# Design review: an antibody Fv against a staphylococcal DUF1433 domain-containing protein

The target is a DUF1433 domain-containing protein from Staphylococcus.

Target: MKHDEKQKESIIIYMKYNVKDYKEIKFEEHKENSLDGFVITGFINNDKTNTFSAHMWSEDDYQFEYLSTYSGYIAKNMPENPKSVSEIKKEQSNKEDKKKDD

Starting design: VH: QVQLVQSGAEVRKPGASVTVSCKTSGYVYGNNEVVWVRQAPGQGLEWMGVIHPKRGGKYFAQKFKGRVTLTRDTSTSTVFMELSSLRSDDTAIYYCARFGVVDNEEISVVKIVFWGQGTLVTVSS VL: DIVMTQSPLSLPVTPGEAASISCRSSQSVLLNDVLNYLDWYLQKPGQSPQLLIYLASNRFTGVPHRFSGSGSGTEFTLKISRVEAEDVGVYYCMQSLGTYTFGQGTKVEIK

Modelled complex:
């Protein structure tokens, strides 16, 4: 549950930054993936057809970085090249540092 | 128009490595990840892994971890799949593929829609 | 490992007859109690695979209405109401919930 909450926060960060019409999120399930890592599923904007499946891959040290399975409605509201959670966090840190320097 | 154009057929000996390229063109709304799938002669389809052509993020089927390397060249919109320590049972057609949005009046979803032409890799002594 | 099991593996048919292909997953592919992440692909001889049915029952653009999909959770069926010569090829079910796993394929042939 503690790790689960960290990954849910990362999923929210991802949705807020990358998904234009994002309003709210509901998480449904946490599952071990028999192939690799684990999965947190859910939906956004109070519409169960706006689904996502967030995978925590071993390649990413079991941290959520980007969506691999999601609805077409989510896809239509994302940029061509969505940023990973690590990229978003780095970009936000750089903005804070730039403010301090100037 | 979305297109995926793969490099030509390859022949290798056991123990070698092979690299297959996949040049993508055309904008795919939503998901730009490239999927790799193979098909041994007379056998079914087998997923190998995925790479994002610009961000470089990647993930693999468990069977191929440690042997498959996925890379990209963002300047040419090309991704590369390298399979190492080849065995004769790695003889297969290797496909790259991409996602597209599929819609009807009730649902909109992202699915694997666009496929490359396939690349035959033959591993023989 | 999620295992996708198809039956039959070989399906000779007479043109105009119906055909039915079963697909069973080792784990439920039903997401949010709403969406079954089970797709069907057709690979015609000498061609790349092509999407036929998505989310268990939705026909991809241009797919004839003689193709229909059904099922939920772990058990799924693809039906062809009247098989035509152009329908020959290998049919694959695939789960797409987080990862991708294909069934073994069902070869449909005209007898």
């Amino acid at each position: 549950m503690k790790h689960d909450e960290k990954q849910k926060e990362s999923i929210i960060i991802y949705m807020k930054y990358n998904v234009k019409d994002y309003k709210e999120i509901k998480f449904e399930e946490h599952k071990e993936n028999s192939l690799d890592g684990f999965v947190i599923t859910g939906f956004i904007n109070n519409d169960k057809t706006n689904t996502f499946s967030a995978h925590m891959w071993s390649e990413d040290d079991y941290q959520f970085e980007y969506l691999s399975t999601y609805s077409g409605y989510i896809a239509k509201n994302m940029p061509e090249n969505p940023k990973s959670v690590s990229e978003i966090k780095k970009e936000q840190s750089n903005k804070e540092d730039k403010k301090k320097d100037d | 128009q979305v297109q995926l154009v793969q490099s030509g057929a390859e022949v290798r000996k056991p123990g070698a490595s092979v690299t297959v390229s996949c040049k993508t063109s055309g904008y795919v709304y939503g998901n730009n990840e490239v999927v790799w799938v193979r098909q041994a002669p007379g056998q079914g389809l087998e997923w190998m892994g995925v790479i994002h052509p610009k961000r470089g993020g990647k993930y693999f089927a468990q069977k191929f971890k440690g042997r498959v390397t996925l890379t990209r060249d963002t300047s040419t919109s090309t991704v590369f799949m390298e399979l190492s320590s080849l065995r004769s049972d790695d003889t297969a057609i290797y496909y790259c593929a991409r996602f597209g949005v599929v819609d009807n009046e009730e649902i909109s979803v992202v699915k694997i829609v666009f496929w490359g032409q396939g690349t035959l890799v033959t591993v023989s002594s | 490992d999620i295992v996708m099991t198809q039956s039959p593996l070989s399906l000779p048919v007479t043109p105009g007859e119906a055909a039915s292909i079963s697909c069973r997953s080792s784990q439920s592919v039903l997401l949010n109690d709403v969406l079954n992440y089970l797709d069907w692909y057709l690979q015609k001889p000498g061609q790349s695979p092509q999407l036929l049915i998505y989310l268990a029952s939705n026909r991809f653009t241009g797919v004839p209405h003689r193709f229909s999909g059904s099922g939920s959770g772990t058990e799924f069926t693809l039906k062809i109401s009247r098989v035509e010569a152009e329908d020959v090829g290998v049919y694959y079910c695939m789960q797409s919930l987080g990862t991708y796993t294909f069934g073994q394929g069902t070869k449909v042939e005209i007898k």

Both the structures and the binding effects below are computed by a structural model, not measured; they are likely but unverified.

## CDR-H3 beside G72

The first round makes one replacement, VH S108D, with residues counted straight along each chain. According to the prediction, the S108D variant binds the target worse than the working design. S108 sits in CDR-H3, where its backbone hydrogen-bonds with the backbone of the target's G72 and its small side chain lies against G72 and Y73. The model cannot place D108 reliably. A likely reason is that aspartate is bulkier and charged, where a small neutral residue had fitted. S108 stays.

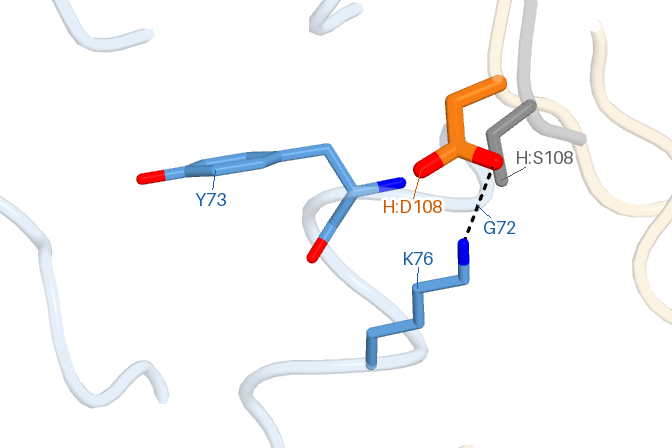
VH S108D near the target's G72, Y73 and K76, with the old side chain in gray, the new one in orange and the target's residues in blue. In every panel, a dashed line is a polar contact in that particular model; the description keeps to bonds found in a majority of the models.

## CDR-L1 beside K48 and G42

The next round tries VL V34D. Carrying V34D, the binder is expected to attach to the target less firmly. V34, in CDR-L1, rests against the target's K48, and the model finds no dependable position for D34. Aspartate's charge is opposite to lysine's, yet that does not rescue the variant. The inference is that the nonpolar contact valine makes along the lysine side chain matters more here. V34 stays.

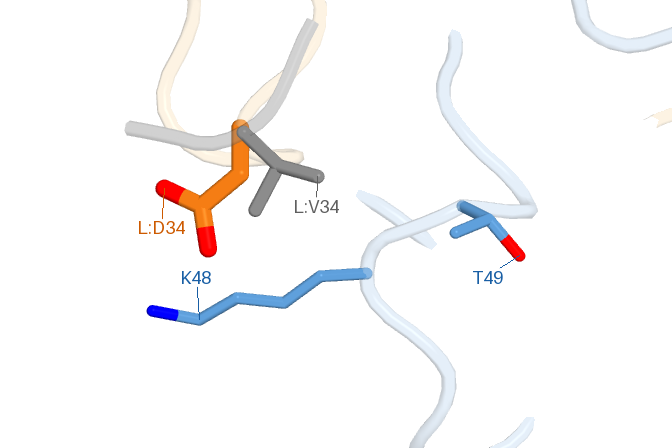
VL V34D laid onto the earlier design's pose, near the target's K48 and T49.

The same position then receives VL V34G. The binder bearing V34G is predicted to engage the target less tightly than the working design does. Glycine has no side chain to replace valine's contact with the target's K48, and its placement is again uncertain. Loss of nonpolar surface would account for both this result and the previous one. V34 stays.

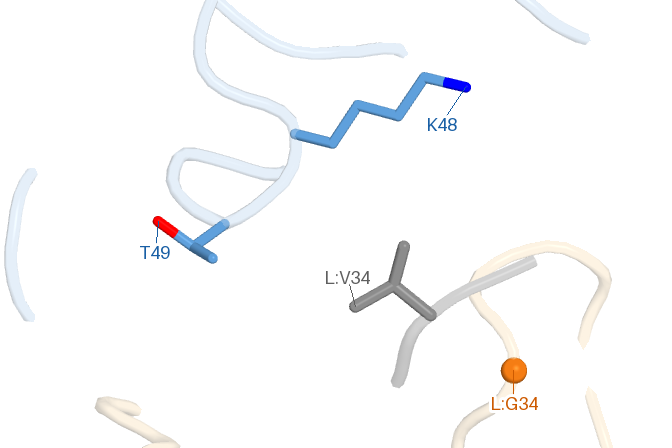
VL V34G near the target's K48 and T49.

Two residues earlier in the same loop, the replacement is VL N32F. All told, the N32F variant is predicted to bind the target more strongly. N32 had used its side chain to hydrogen-bond to the backbone of the target's G42, while touching G42 and T51. F32 gives up that bond and spreads over E28, T41, G42, F43, K48 and T51. The gain probably comes from this broader, largely nonpolar contact, which includes an aromatic neighbor in F43. F32 is carried forward.

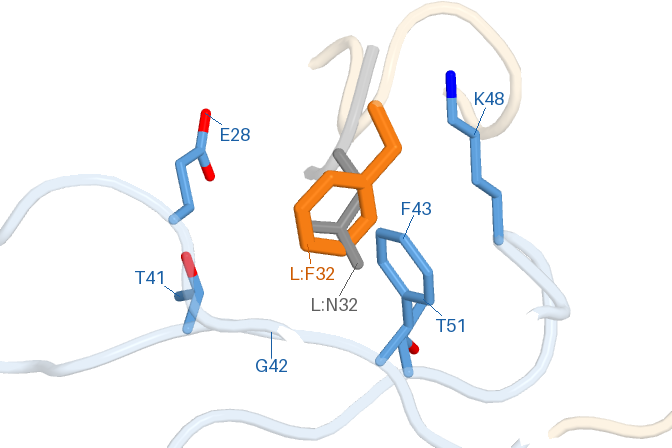
VL N32F among the target's E28, T41, G42, F43, K48 and T51.

## CDR-H2 and CDR-L3

This round makes two replacements together, VH R55K and VL G98F. Against the target, the paired form is predicted to perform better than the working design. In CDR-H2, R55 had formed a salt bridge with the target's E87 and lain against Y66. K55 keeps the salt bridge and adds a side-chain hydrogen bond to the backbone of P82. In CDR-L3, G98 had offered a backbone hydrogen bond to H55; F98 instead contacts K31, V39 and T41. Either change could be responsible, so the credit cannot be divided. Both are carried forward.

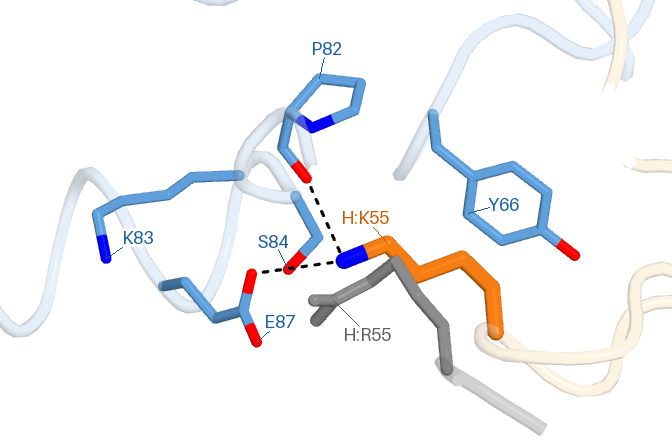
VH R55K near the target's Y66, P82, K83, S84 and E87.

## CDR-H3 and its light-chain neighbor

The next replacement is VH F99K, at the start of CDR-H3. With F99K, this binder is expected to grip the target worse. F99 has no lasting contact with the target, whereas K99 brushes S68 and T69. Elsewhere, the side chain of VH Y29 even gains a hydrogen bond to the backbone of K76. The listed contacts therefore do not explain the decline. F99 stays.

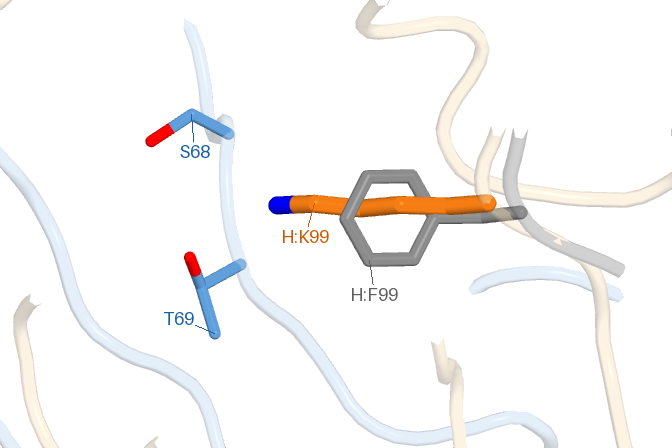
VH F99K near the target's S68 and T69.

Two replacements in CDR-H3 follow together, VH D103Y and VH I107T. According to the prediction, the double variant binds the target far worse than the working design. D103 had formed a salt bridge with the target's K76, and I107 had rested on T49. Neither new residue can be placed with confidence. Tyrosine lacks the negative charge that paired with K76, and threonine is smaller and more polar than isoleucine, so both losses may contribute. Nothing here separates them. D103 and I107 stay.

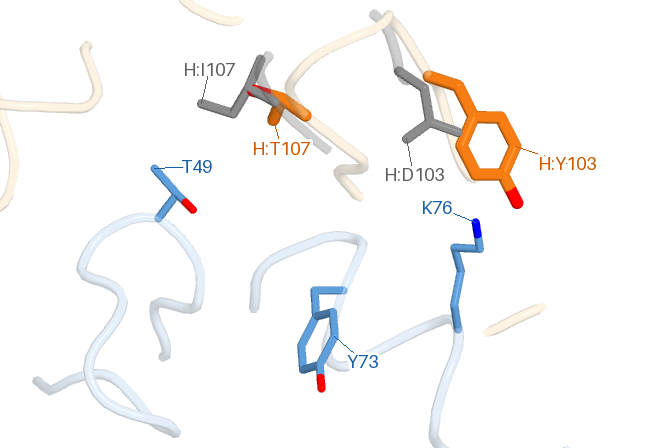
VH D103Y and VH I107T near the target's T49, Y73 and K76.

Another pair spans the two chains: VH V109A and VL F98G. Carrying both, the binder is expected to attach to the target with about equal firmness. V109 had only grazed G72, and A109 makes similarly light contact with S71 and G72. G98 gives up phenylalanine's contacts with K31, V39 and T41 but regains the backbone hydrogen bond to H55. The simplest inference is that neither change costs much, although opposing effects could cancel. The working design stays as it was.

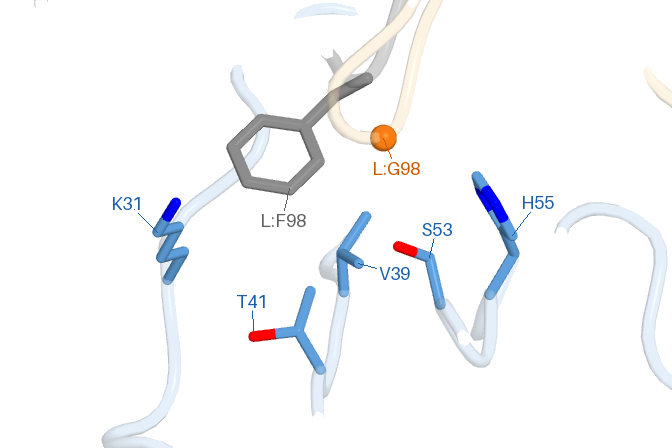
VL F98G near the target's K31, V39, T41, S53 and H55.

## CDR-L1 and the tip of CDR-H3

VL F32N puts asparagine back at position 32. The binder bearing F32N is predicted to engage the target less tightly than the working design does. N32's side chain hydrogen-bonds to the backbones of the target's G42 and K48, but phenylalanine's wide contact, from E28 to T51, is gone. Contacts elsewhere shift in both directions. As the lone change, this supports the inference that aromatic surface suits this spot better than a small polar group. F32 stays.

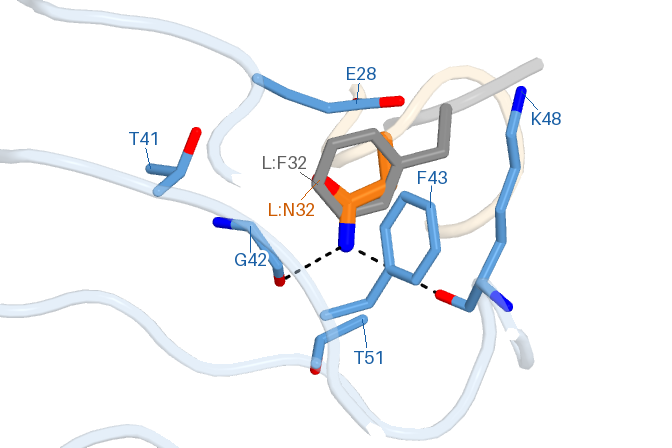
VL F32N among the target's E28, T41, G42, F43, K48 and T51.

In CDR-H3, the replacement is VH V109Y. All told, the V109Y variant is predicted to bind the target more strongly. Where V109 had barely met G72, the side chain of Y109 hydrogen-bonds to both the backbone and the side chain of T51 and lies against Y70 and S71. Tyrosine can offer aromatic surface and a polar hydroxyl together, which probably explains the gain. Some neighboring contacts are also exchanged, including a new hydrogen bond from VH E33 to S68. Y109 is carried forward.

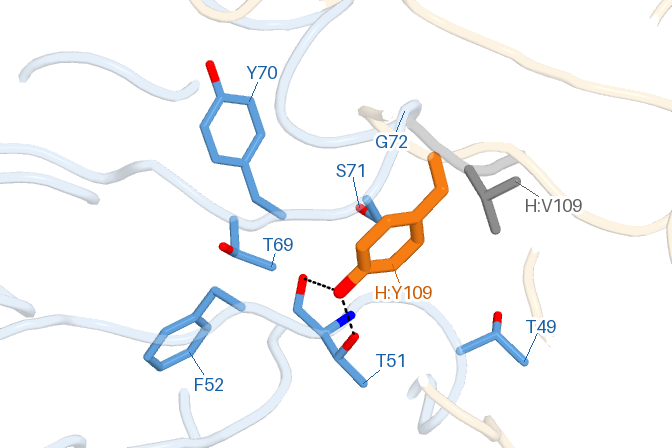
VH V109Y among the target's T49, T51, F52, T69, Y70, S71 and G72.

## CDR-H2 around W57

The next replacement is VH Y59E. Against the target, the Y59E form is predicted to perform worse than the working design. The binder's Y59 rests on the target's W57. The binder's E59 keeps that contact and adds a hydrogen bond to S58, but it sits close to the target's own E59. Repulsion between the two negative charges is the likely cost. The salt bridge between VH K65 and the target's D36 also disappears. Y59 stays.

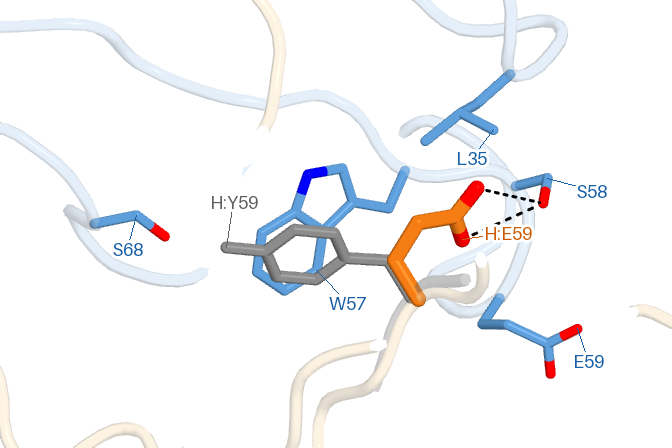
VH Y59E near the target's L35, W57, S58, E59 and S68.

The same position then takes VH Y59H. With Y59H, this binder is expected to grip the target about the same. H59 still rests on the target's W57 and adds a hydrogen bond to D60, while VH K54 loses its hydrogen bond to N81. Histidine is also aromatic and brings no negative charge, which may be why it is tolerated. The working design keeps Y59.

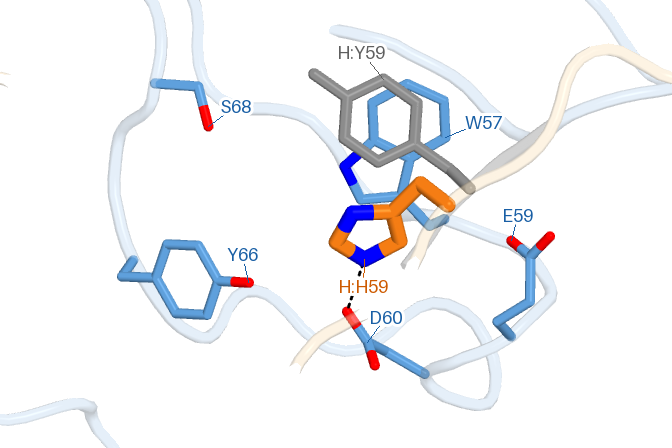
VH Y59H near the target's W57, E59, D60, Y66 and S68.

Nearby, the replacement is VH G57T. According to the prediction, the G57T variant binds the target no differently from the working design. G57 only skims D60 and Y66, and T57 has no steady contact. With so little contact at stake, a neutral result is reasonable. G57 stays.

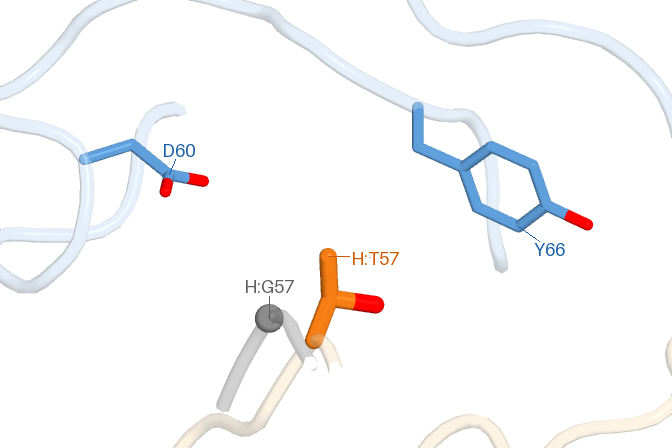
VH G57T near the target's D60 and Y66.

## CDR-L3 at W57 and CDR-H2 at N81

On the light chain, the replacement is VL T99A. Carrying T99A, the binder is expected to attach to the target with about equal firmness. T99 rests on the target's W57; A99 touches W57, L35 and H55 only lightly. The hydroxyl that is lost had made no hydrogen bond to the target, so it was probably contributing little. T99 stays.

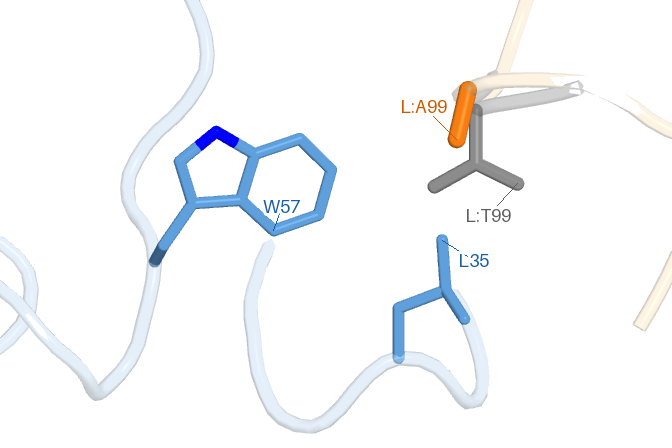
VL T99A near the target's L35 and W57.

Back in CDR-H2, the replacement is VH K54H. The binder bearing K54H is predicted to engage the target about as tightly as the working design does. K54 contacts N81 and hydrogen-bonds to it; H54 has no steady contact. The inference is that this polar contact adds little to predicted binding. K54 stays.

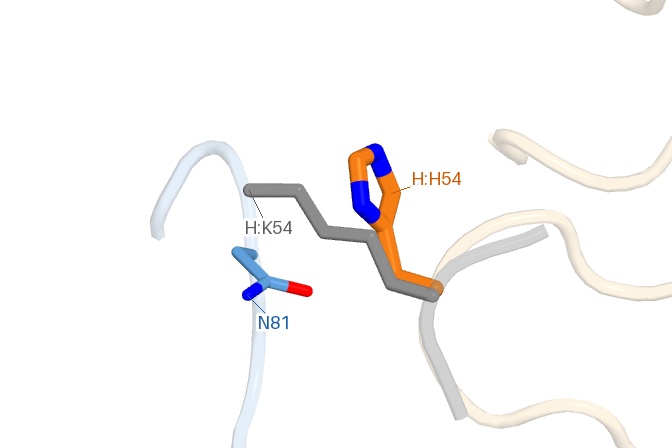
VH K54H near the target's N81.

## The design carried out of the review

The best design carries VL N32F, VH R55K, VL G98F and VH V109Y. It is predicted to bind far better than the starting design, with moderate confidence in its modelled interface.

Final design: VH: QVQLVQSGAEVRKPGASVTVSCKTSGYVYGNNEVVWVRQAPGQGLEWMGVIHPKKGGKYFAQKFKGRVTLTRDTSTSTVFMELSSLRSDDTAIYYCARFGVVDNEEISYVKIVFWGQGTLVTVSS VL: DIVMTQSPLSLPVTPGEAASISCRSSQSVLLFDVLNYLDWYLQKPGQSPQLLIYLASNRFTGVPHRFSGSGSGTEFTLKISRVEAEDVGVYYCMQSLFTYTFGQGTKVEIK

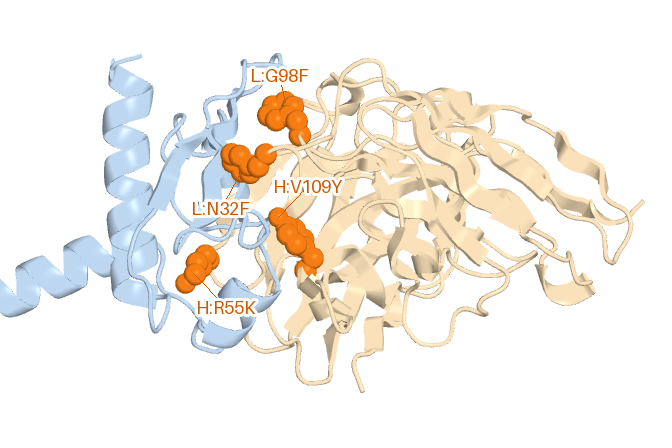
The whole final complex, with the target in pale blue, the binder in pale orange and the side chains that differ from the start as orange spheres.

## What this target wants from a binder

The predictions favor nonpolar and aromatic surface in CDR-L1. Phenylalanine at VL 32 beats asparagine whichever way the swap is made, and valine at VL 34 beats both aspartate and glycine beside K48.

In CDR-H3, they favor tyrosine at VH 109, near T51, Y70 and S71, and small, neutral serine rather than aspartate at VH 108. Keeping D103 opposite K76 and I107 against T49 is prudent, though those two were changed only together. F99 is also worth keeping, for reasons the contacts do not reveal.

In CDR-H2, a basic residue at VH 55 suits E87. Lysine may improve on arginine, but it arrived together with VL G98F, so its own share is unknown. At VH 59, tyrosine or histidine serves beside W57, while glutamate is best avoided so close to the target's E59.

VH 54, VH 57 and VL 99 look tolerant of the single changes tried, leaving some room there for other design needs.